# Mutating a helical minibinder against a PIN family toxin

The target is a putative PIN family toxin from an Adlercreutzia toxin-antitoxin system, possibly a single domain of the protein.

Target sequence: MKYVVLDTNVVVSAMISHLDHGHPAALMQRMAERKFVPVYSTALIEEYEEVLRRPKFKFSDQDIAMVLAMIRRFGIHQERLPGLTFVPACADADDQPFYDLALSTDALLVTGNTKHFPEDKRIFTPNSYFQTLRPEAR

Starting minibinder, 84 residues: NRRRRRRIRRLIREARRLLKKYPEISRFLTLFLIFAEDILEEEERSSSSSSDDEEAEEVENVLENFLDHIEDKLEKRERRRRRQ

The two are predicted to dock like this:
């Protein structure tokens, strides 16, 4: 079983496509099929909710509530370990909680833009994550 | 538990009816069905677990509100098409 931290922009991208097409949407379906376990903290859920409610996206309250309920249902709540002492710094402090949680839980981090984070083998875009699942990638 | 299972089964039936009537609808209803069926399967396995009734009810309300919202959107689209 693989643990995955989902960057907010992946959840946003899946919802913009109405969970209908593209790799972010396929990732959400894979979560619902229990093929990986999303890991979230209180801070991550609060950011998902804040960003998804931004008026520019025009997501309905009902859609937001369902996606968040799915993340909670299929995922696990974990907080980053206190005293994590050698975590590389993200350029944007708002990205740090995602990276810290992925390191603390030994999870993959799936993000729309890997350049937001330090170089790390655990970090994928939705596209590159699906590349790891193809047989020829072995 | 029986009451929760009955409610979830009703929601699943309604979602399936919508997919049959509007086959072009987004994958959102398919994800809804996967989610609702997962909850139903857990409720059937967990015959003695009735703690956290408040959390379970909240999830059921989320499902019902989502489905009501989708039905309302489809009814509005149907009314506009009839006027054309």

The site has a hydrophobic center made of target Met66, Ala69, Met70 and Phe74. Target Arg34 and Arg73 form a positively charged rim, while Ser60, Gln62 and Asp63 form a polar edge. The target's loop from His18 to His21 and its helix around Gln29 and Ala32 complete the surface.

The binder covers most of this with helix 2, while helix 3 reaches target Met66 and the polar edge. All structures and effects described here are computed predictions, and none has been measured. Each trial mutates the incumbent, meaning the best binder so far.

## Trial 1: Ser26Phe + Phe66Tyr + His69Thr

This combination is predicted to be very damaging. Binder His69 hydrogen bonds to target Ser60, whereas the shorter Thr69 only grazes target Gln62. Tyr66 keeps the contact with target Met66 but loses Asp63, and Phe26 finds no lasting partner. Binder Phe28 also loses much of its packing, so the blame cannot be assigned to one mutation.

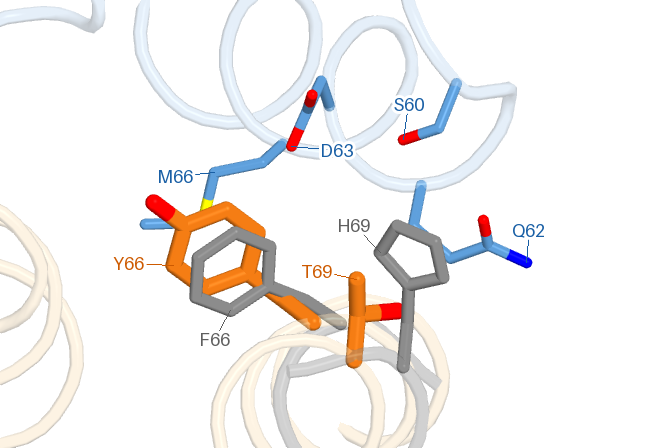
Phe66Tyr and His69Thr near target Ser60, Gln62, Asp63 and Met66, with old side chains gray, new ones orange and target residues blue. Each close-up shows one of several predicted models, with close polar atoms joined by dashes; the description keeps to bonds found in a majority of the models.

## Trial 2: Ile39Asp + Val62Trp

The pair gives a large predicted loss, and the binder cannot be placed reliably. In the incumbent, Ile39 lies against target Arg73, and Val62 against target Ala65 and Met66. Aspartate near arginine could form a salt bridge, but it gives up nonpolar surface, and tryptophan may be too large for the space valine fills.

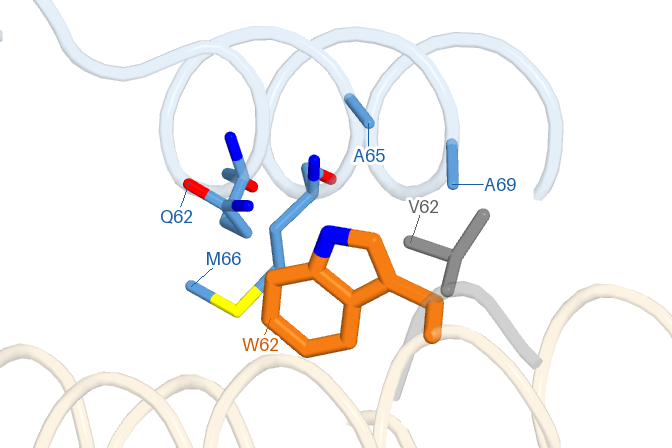
Val62Trp laid onto the incumbent's pose, beside target Gln62, Ala65, Met66 and Ala69.

## Trial 3: Phe35Leu + Ile39Val

With both side chains trimmed, the design is predicted to bind more weakly. Binder Phe35 spans target Met66, Ala69, Met70, Arg73 and Phe74, while leucine no longer reaches Ala69 or Phe74. Val39 still touches target Arg73, so poorer filling of the hydrophobic center is the likelier cause.

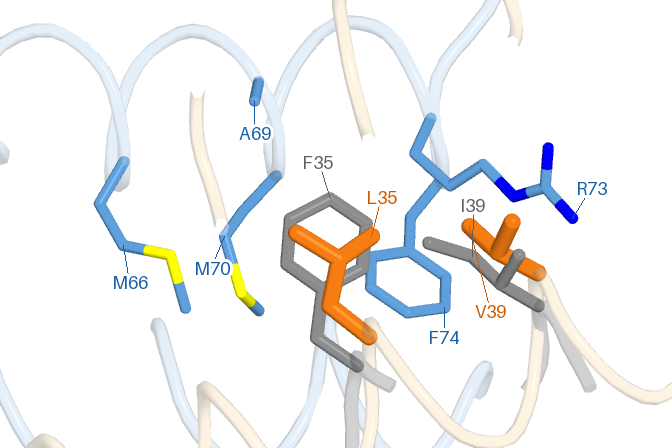
Phe35Leu and Ile39Val with target Met66, Ala69, Met70, Arg73 and Phe74.

## Trial 4: Ser26Lys + Phe35Trp

These mutations are computed to be strongly unfavorable, leaving no dependable model of the complex. Binder Ser26 only brushes target His18 and Asp20, whereas Phe35 occupies the center of the site. The larger indole may not fit there, although an effect of the lysine cannot be excluded.

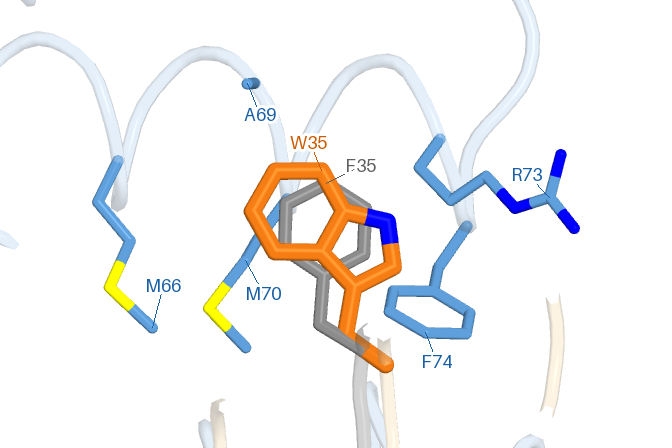
Phe35Trp among target Met66, Ala69, Met70, Arg73 and Phe74.

## Trial 5: Phe32Leu + Ile34Met + Asn65Asp

Together these are predicted to weaken binding greatly. Their own contacts do not explain it: Leu32 still meets target Met66, Met34 keeps target Ala32 and adds Glu33, and position 65 stays at the fringe near target Gln62. The cost may be indirect, since binder Phe28 comes away from target Asp63, Met66 and Val67.

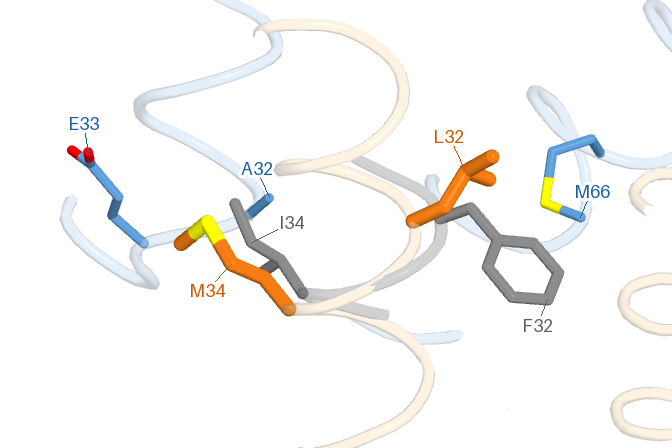
Ile34Met and Phe32Leu beside target Ala32, Glu33 and Met66.

## Trial 6: Ser26Ala + Phe32Ala

The two alanines are predicted to be damaging. Binder Phe32 rests on target Met66, which Ala32 scarcely reaches, and position 26 loses its faint contact with the target loop. Binder Phe28 also slips off target Met66 and Val67. Removing the ring probably leaves that methionine less well covered.

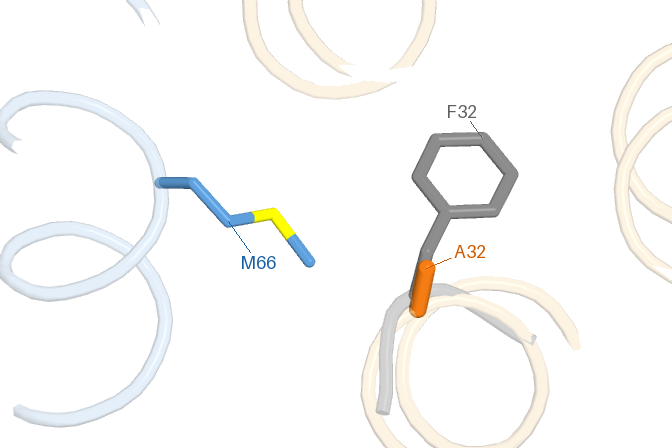
Phe32Ala next to target Met66.

## Trial 7: Phe28Tyr + Phe35Glu

A large predicted loss follows, with no trustworthy binding pose. Glutamate puts a charge where binder Phe35 meets the hydrophobic center, and nearby target Arg73 may not repay the cost of burying it. Tyr28 also adds a hydroxyl to a ring that sits against target Leu19, Asp63, Met66 and Val67.

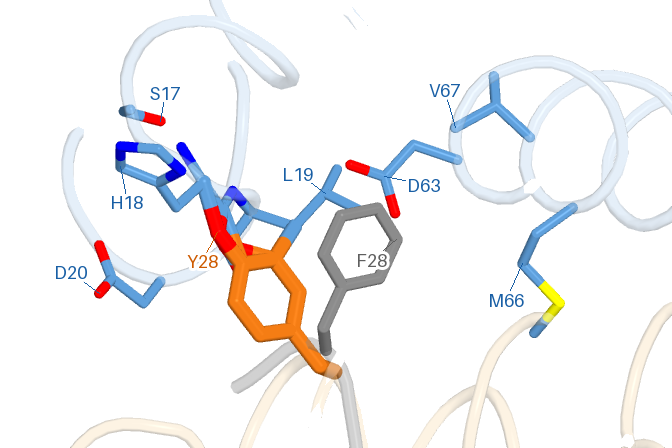
Phe28Tyr with target Ser17 to Asp20, Asp63, Met66 and Val67.

## Trial 8: Ile34Leu + Phe66Val

This pair is predicted to be advantageous, and both mutations enter the incumbent. Where Ile34 touches only target Ala32, Leu34 also reaches target Gln29 and Glu33. Leucine branches farther from the backbone and generally suits helices better, either of which may help.

Val66 stays on target Met66 and trades Asp63 for Gln62. The gain comes even though binder His69 loses its hydrogen bond to target Ser60, and it cannot be credited to either mutation alone.

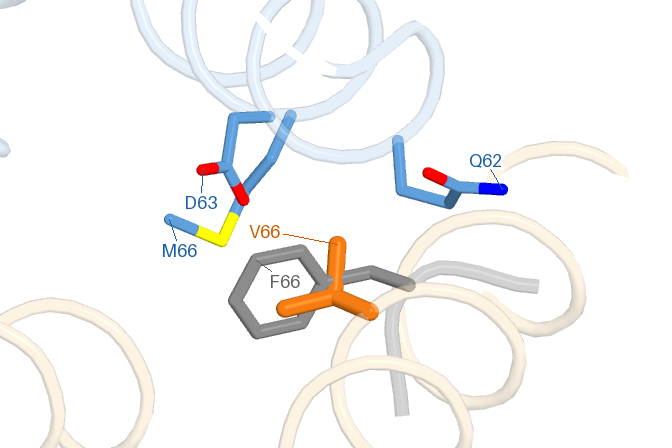
Phe66Val beside target Gln62, Asp63 and Met66.

## Trial 9: Arg27His + Phe28Pro

The changes are predicted to be tolerated, with no clear gain, so the incumbent stays. His27 gives up arginine's hydrogen bonding with target Asp20 and settles against target His18 and Ala25. Pro28 keeps target Leu19 but loses Asp63 and Met66. The aromatic ring thus seems dispensable here, and proline is probably accommodated because it sits near the start of helix 2.

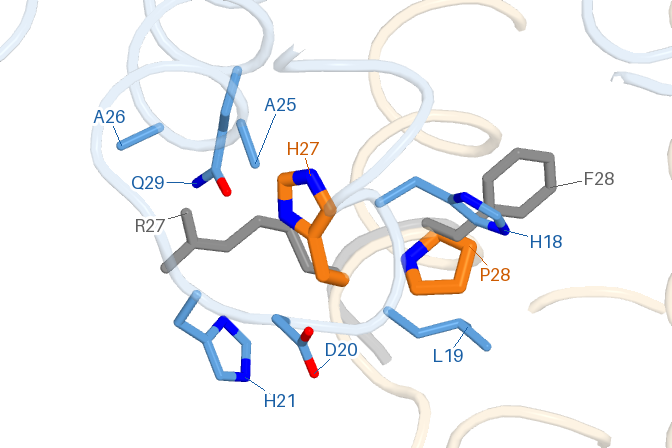
Arg27His and Phe28Pro near target His18 to His21, Ala25 and Gln29.

## Trial 10: Leu31His + Leu34Arg + Asn65Tyr

This variant is predicted to bind far more weakly, and its placement is uncertain. In the incumbent, Leu31 nestles among target Leu19, Gln29 and Met70, Leu34 lies over target Ala32, and Asn65 hardly participates. Replacing both leucines with polar side chains plausibly spoils the nonpolar face of helix 2.

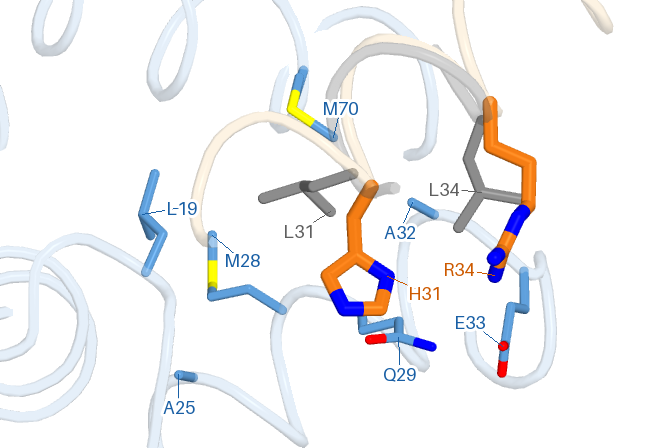
Leu31His and Leu34Arg laid onto the incumbent's pose, near target Leu19, Gln29, Ala32, Glu33 and Met70.

## Trial 11: Leu31Phe + Phe35Ala + Glu42Asp

The set is computed to be highly unfavorable, and no convincing complex emerges. Alanine removes the ring from the hydrophobic center, Phe31 adds bulk beside target Met70, and Asp42 shortens the side chain that forms a salt bridge with target Arg73. Any of these could contribute.

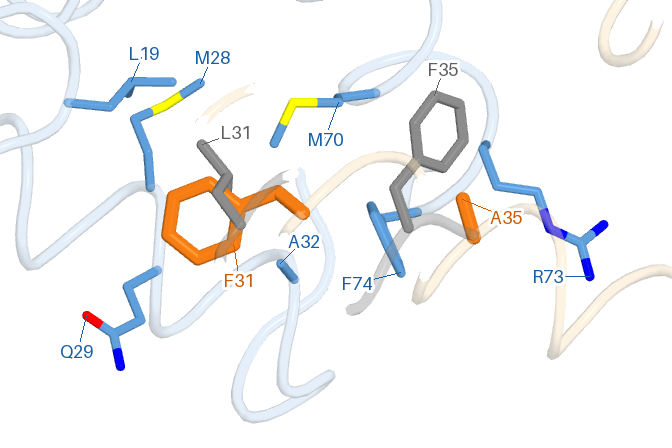
Leu31Phe and Phe35Ala with target Leu19, Gln29, Met70, Arg73 and Phe74.

## Trial 12: Glu24Trp + Arg27Tyr + Thr30Ile

Here the predicted loss is large, and the pose is unresolved. Binder Glu24 and Thr30 only skim target Asp20 and Gln29, respectively, while Arg27 hydrogen bonds to the backbone of target Asp20. Making all three more hydrophobic may be a poor match for this polar margin.

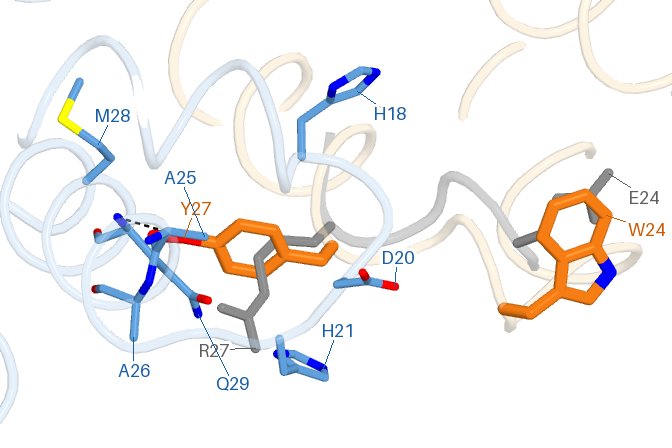
Arg27Tyr and Glu24Trp near target His18, Asp20, His21, Ala25 and Gln29.

## Trial 13: Phe28Pro + Asn65Ser + Val66Tyr

These mutations are predicted to strengthen binding, and all three are carried forward. Tyr66 lies against target Asp63 and Met66, a mixed surface that may suit a ring with a polar tip. Pro28 touches target His18 in place of Leu19, Asp63 and Met66, and Ser65 remains marginal.

Elsewhere, binder Arg27 gains a hydrogen bond to target Gln29, His69 recovers its bond to target Ser60, and Leu63 replaces Val62 against target Met66. Pro28 and Tyr66 each appear in an earlier combination without a gain, so the benefit probably depends on how the surrounding residues settle.

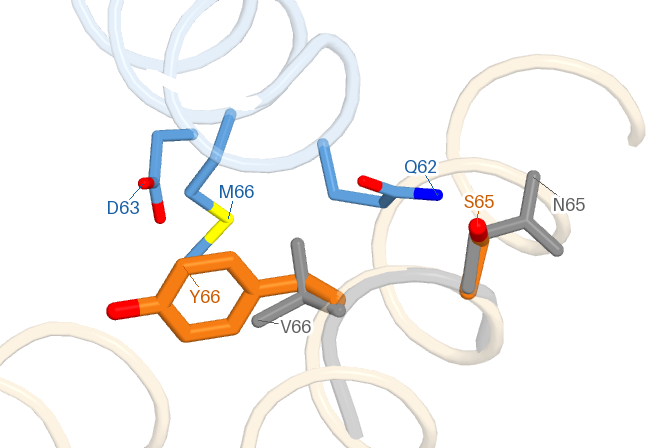
Val66Tyr and Asn65Ser beside target Gln62, Asp63 and Met66.

## Trial 14: Phe35Ile + Asp38Val + Lys73Trp

The trio is predicted to be severely damaging, and the binder shifts on the target. Ile35 keeps target Met66 and Met70 but loses Ala69, Arg73 and Phe74. Val38 still touches target Phe74, yet cannot make aspartate's salt bridges to target Arg34 and Arg73. Binder Trp73 offers no stable contact in return.

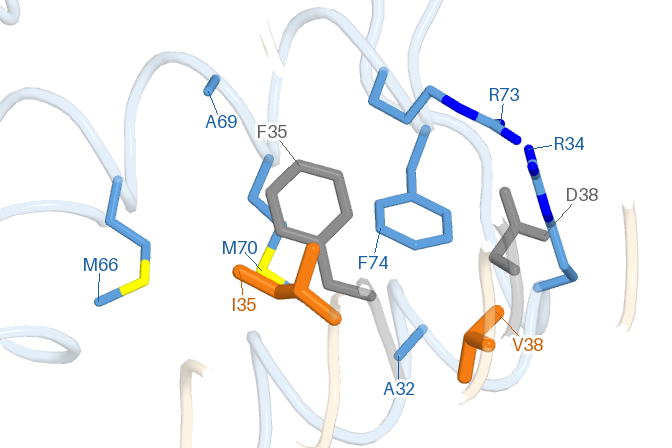
Phe35Ile and Asp38Val with target Arg34, Met66, Met70, Arg73 and Phe74.

## Trial 15: Pro28Leu + Asp38Val

Binding is predicted to weaken sharply with this pair. Val38 again forfeits the salt bridges to target Arg34 and Arg73, this time with binder Phe35 intact. Leu28 makes only glancing contact with the target loop. The shared loss in both Asp38Val variants suggests that the carboxylate matters, though neither tests it alone.

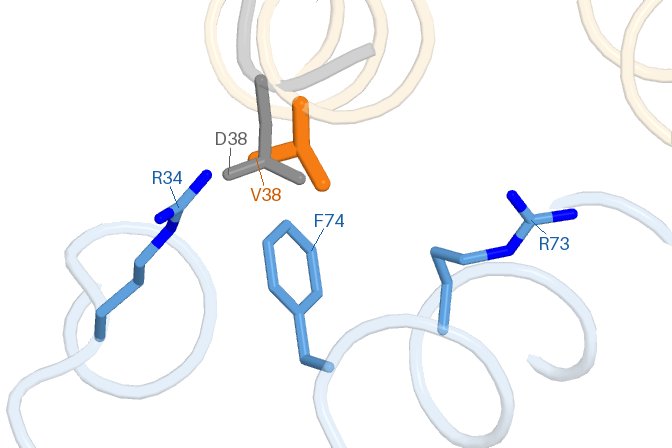
Asp38Val facing target Arg34, Arg73 and Phe74.

## Trial 16: Pro28Gln + Leu31Val

The pair is computed to be roughly neutral and is not kept. Gln28 touches target His18 as proline does. Val31 retains target Gln29 and Met70 and adds His18 and Met28, so a smaller aliphatic residue appears sufficient. Binder Arg27 exchanges its hydrogen bond to target Gln29 for bonds to the target's backbone at Ser17, Asp20 and His23.

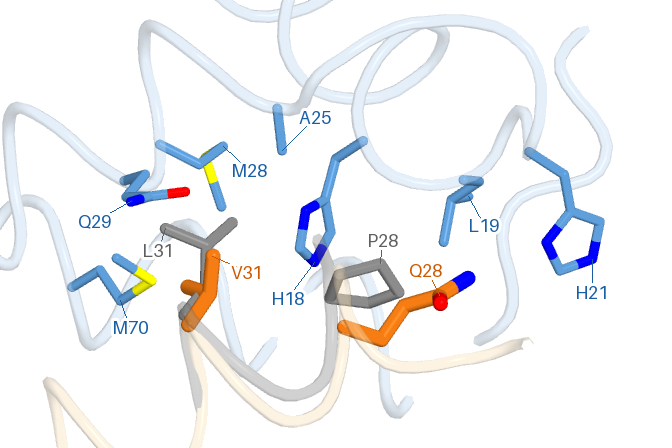
Leu31Val and Pro28Gln near target His18, Leu19, Met28, Gln29 and Met70.

## Trial 17: Leu31Tyr + Leu34Trp + Glu42Trp

Introducing these aromatics brings a large predicted loss. Tyr31 moves from target Gln29 and Met70 to Leu19 and Met28, and Trp34 swaps target Glu33 for Gln29. Trp42 abandons the salt bridge to target Arg73. Binder Phe35 also loses target Phe74, and Asp38 its backbone hydrogen bond to target Arg73, suggesting that the bulk unseats helix 2.

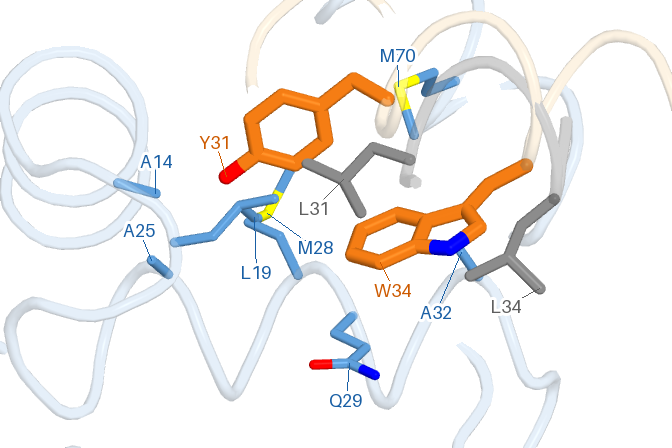
Leu31Tyr and Leu34Trp with target Leu19, Met28, Gln29, Ala32 and Met70.

## Trial 18: Glu24Gln + Arg77His

This pair is predicted to be tolerated, changing little, and the incumbent stands. Binder position 24 is in a loop and position 77 is in helix 3. Neither holds a persistent contact with the target before or after, which fits the outcome.

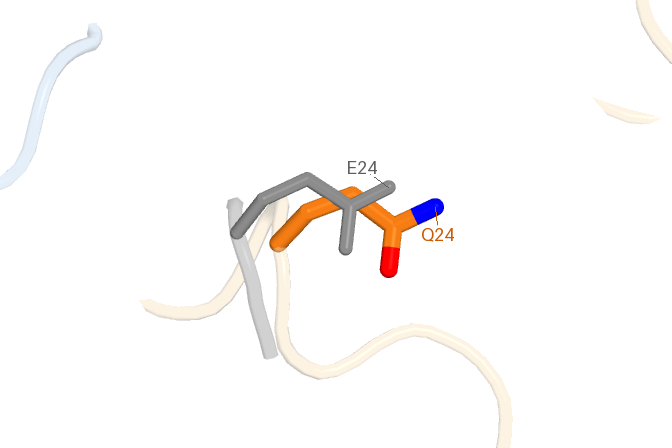
Glu24Gln, with no target residue close enough to draw.

## The final design

The best design comes from trial 13 and is predicted to bind much more tightly than the start, with a confidently modelled interface. Its net changes are Phe28Pro + Ile34Leu + Asn65Ser + Phe66Tyr.

Final sequence: NRRRRRRIRRLIREARRLLKKYPEISRPLTLFLLFAEDILEEEERSSSSSSDDEEAEEVENVLESYLDHIEDKLEKRERRRRRQ

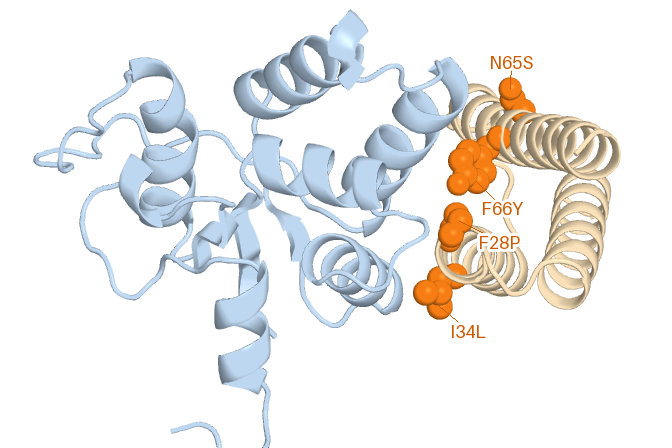
The final complex, with the target pale blue, the binder pale orange and side chains that differ from the start as orange spheres.

## What this target wants from a binder

The predictions favor phenylalanine at binder position 35, filling the patch formed by target Met66, Ala69, Met70 and Phe74. Beside it they favor acidic residues, with Asp38 pairing with target Arg34 and Arg73, and Glu42 with target Arg73. Because every trial combines mutations, these preferences are inferences.

Around that center, the favored binder side chains are aliphatic and of moderate size: leucine or valine at 31, leucine at 34, and the original Ile39 and Val62. Binder Phe32, Leu63 and Tyr66 cover target Met66, although valine at 66 also appears in a predicted gain. At the edges, binder Arg27 and His69 supply hydrogen bonds, while position 28 can accommodate proline or glutamine.

The predictions argue against resizing or charging Phe35, removing the acids that face the target's arginines, and putting bulky aromatic or strongly polar residues at binder positions 31 and 34.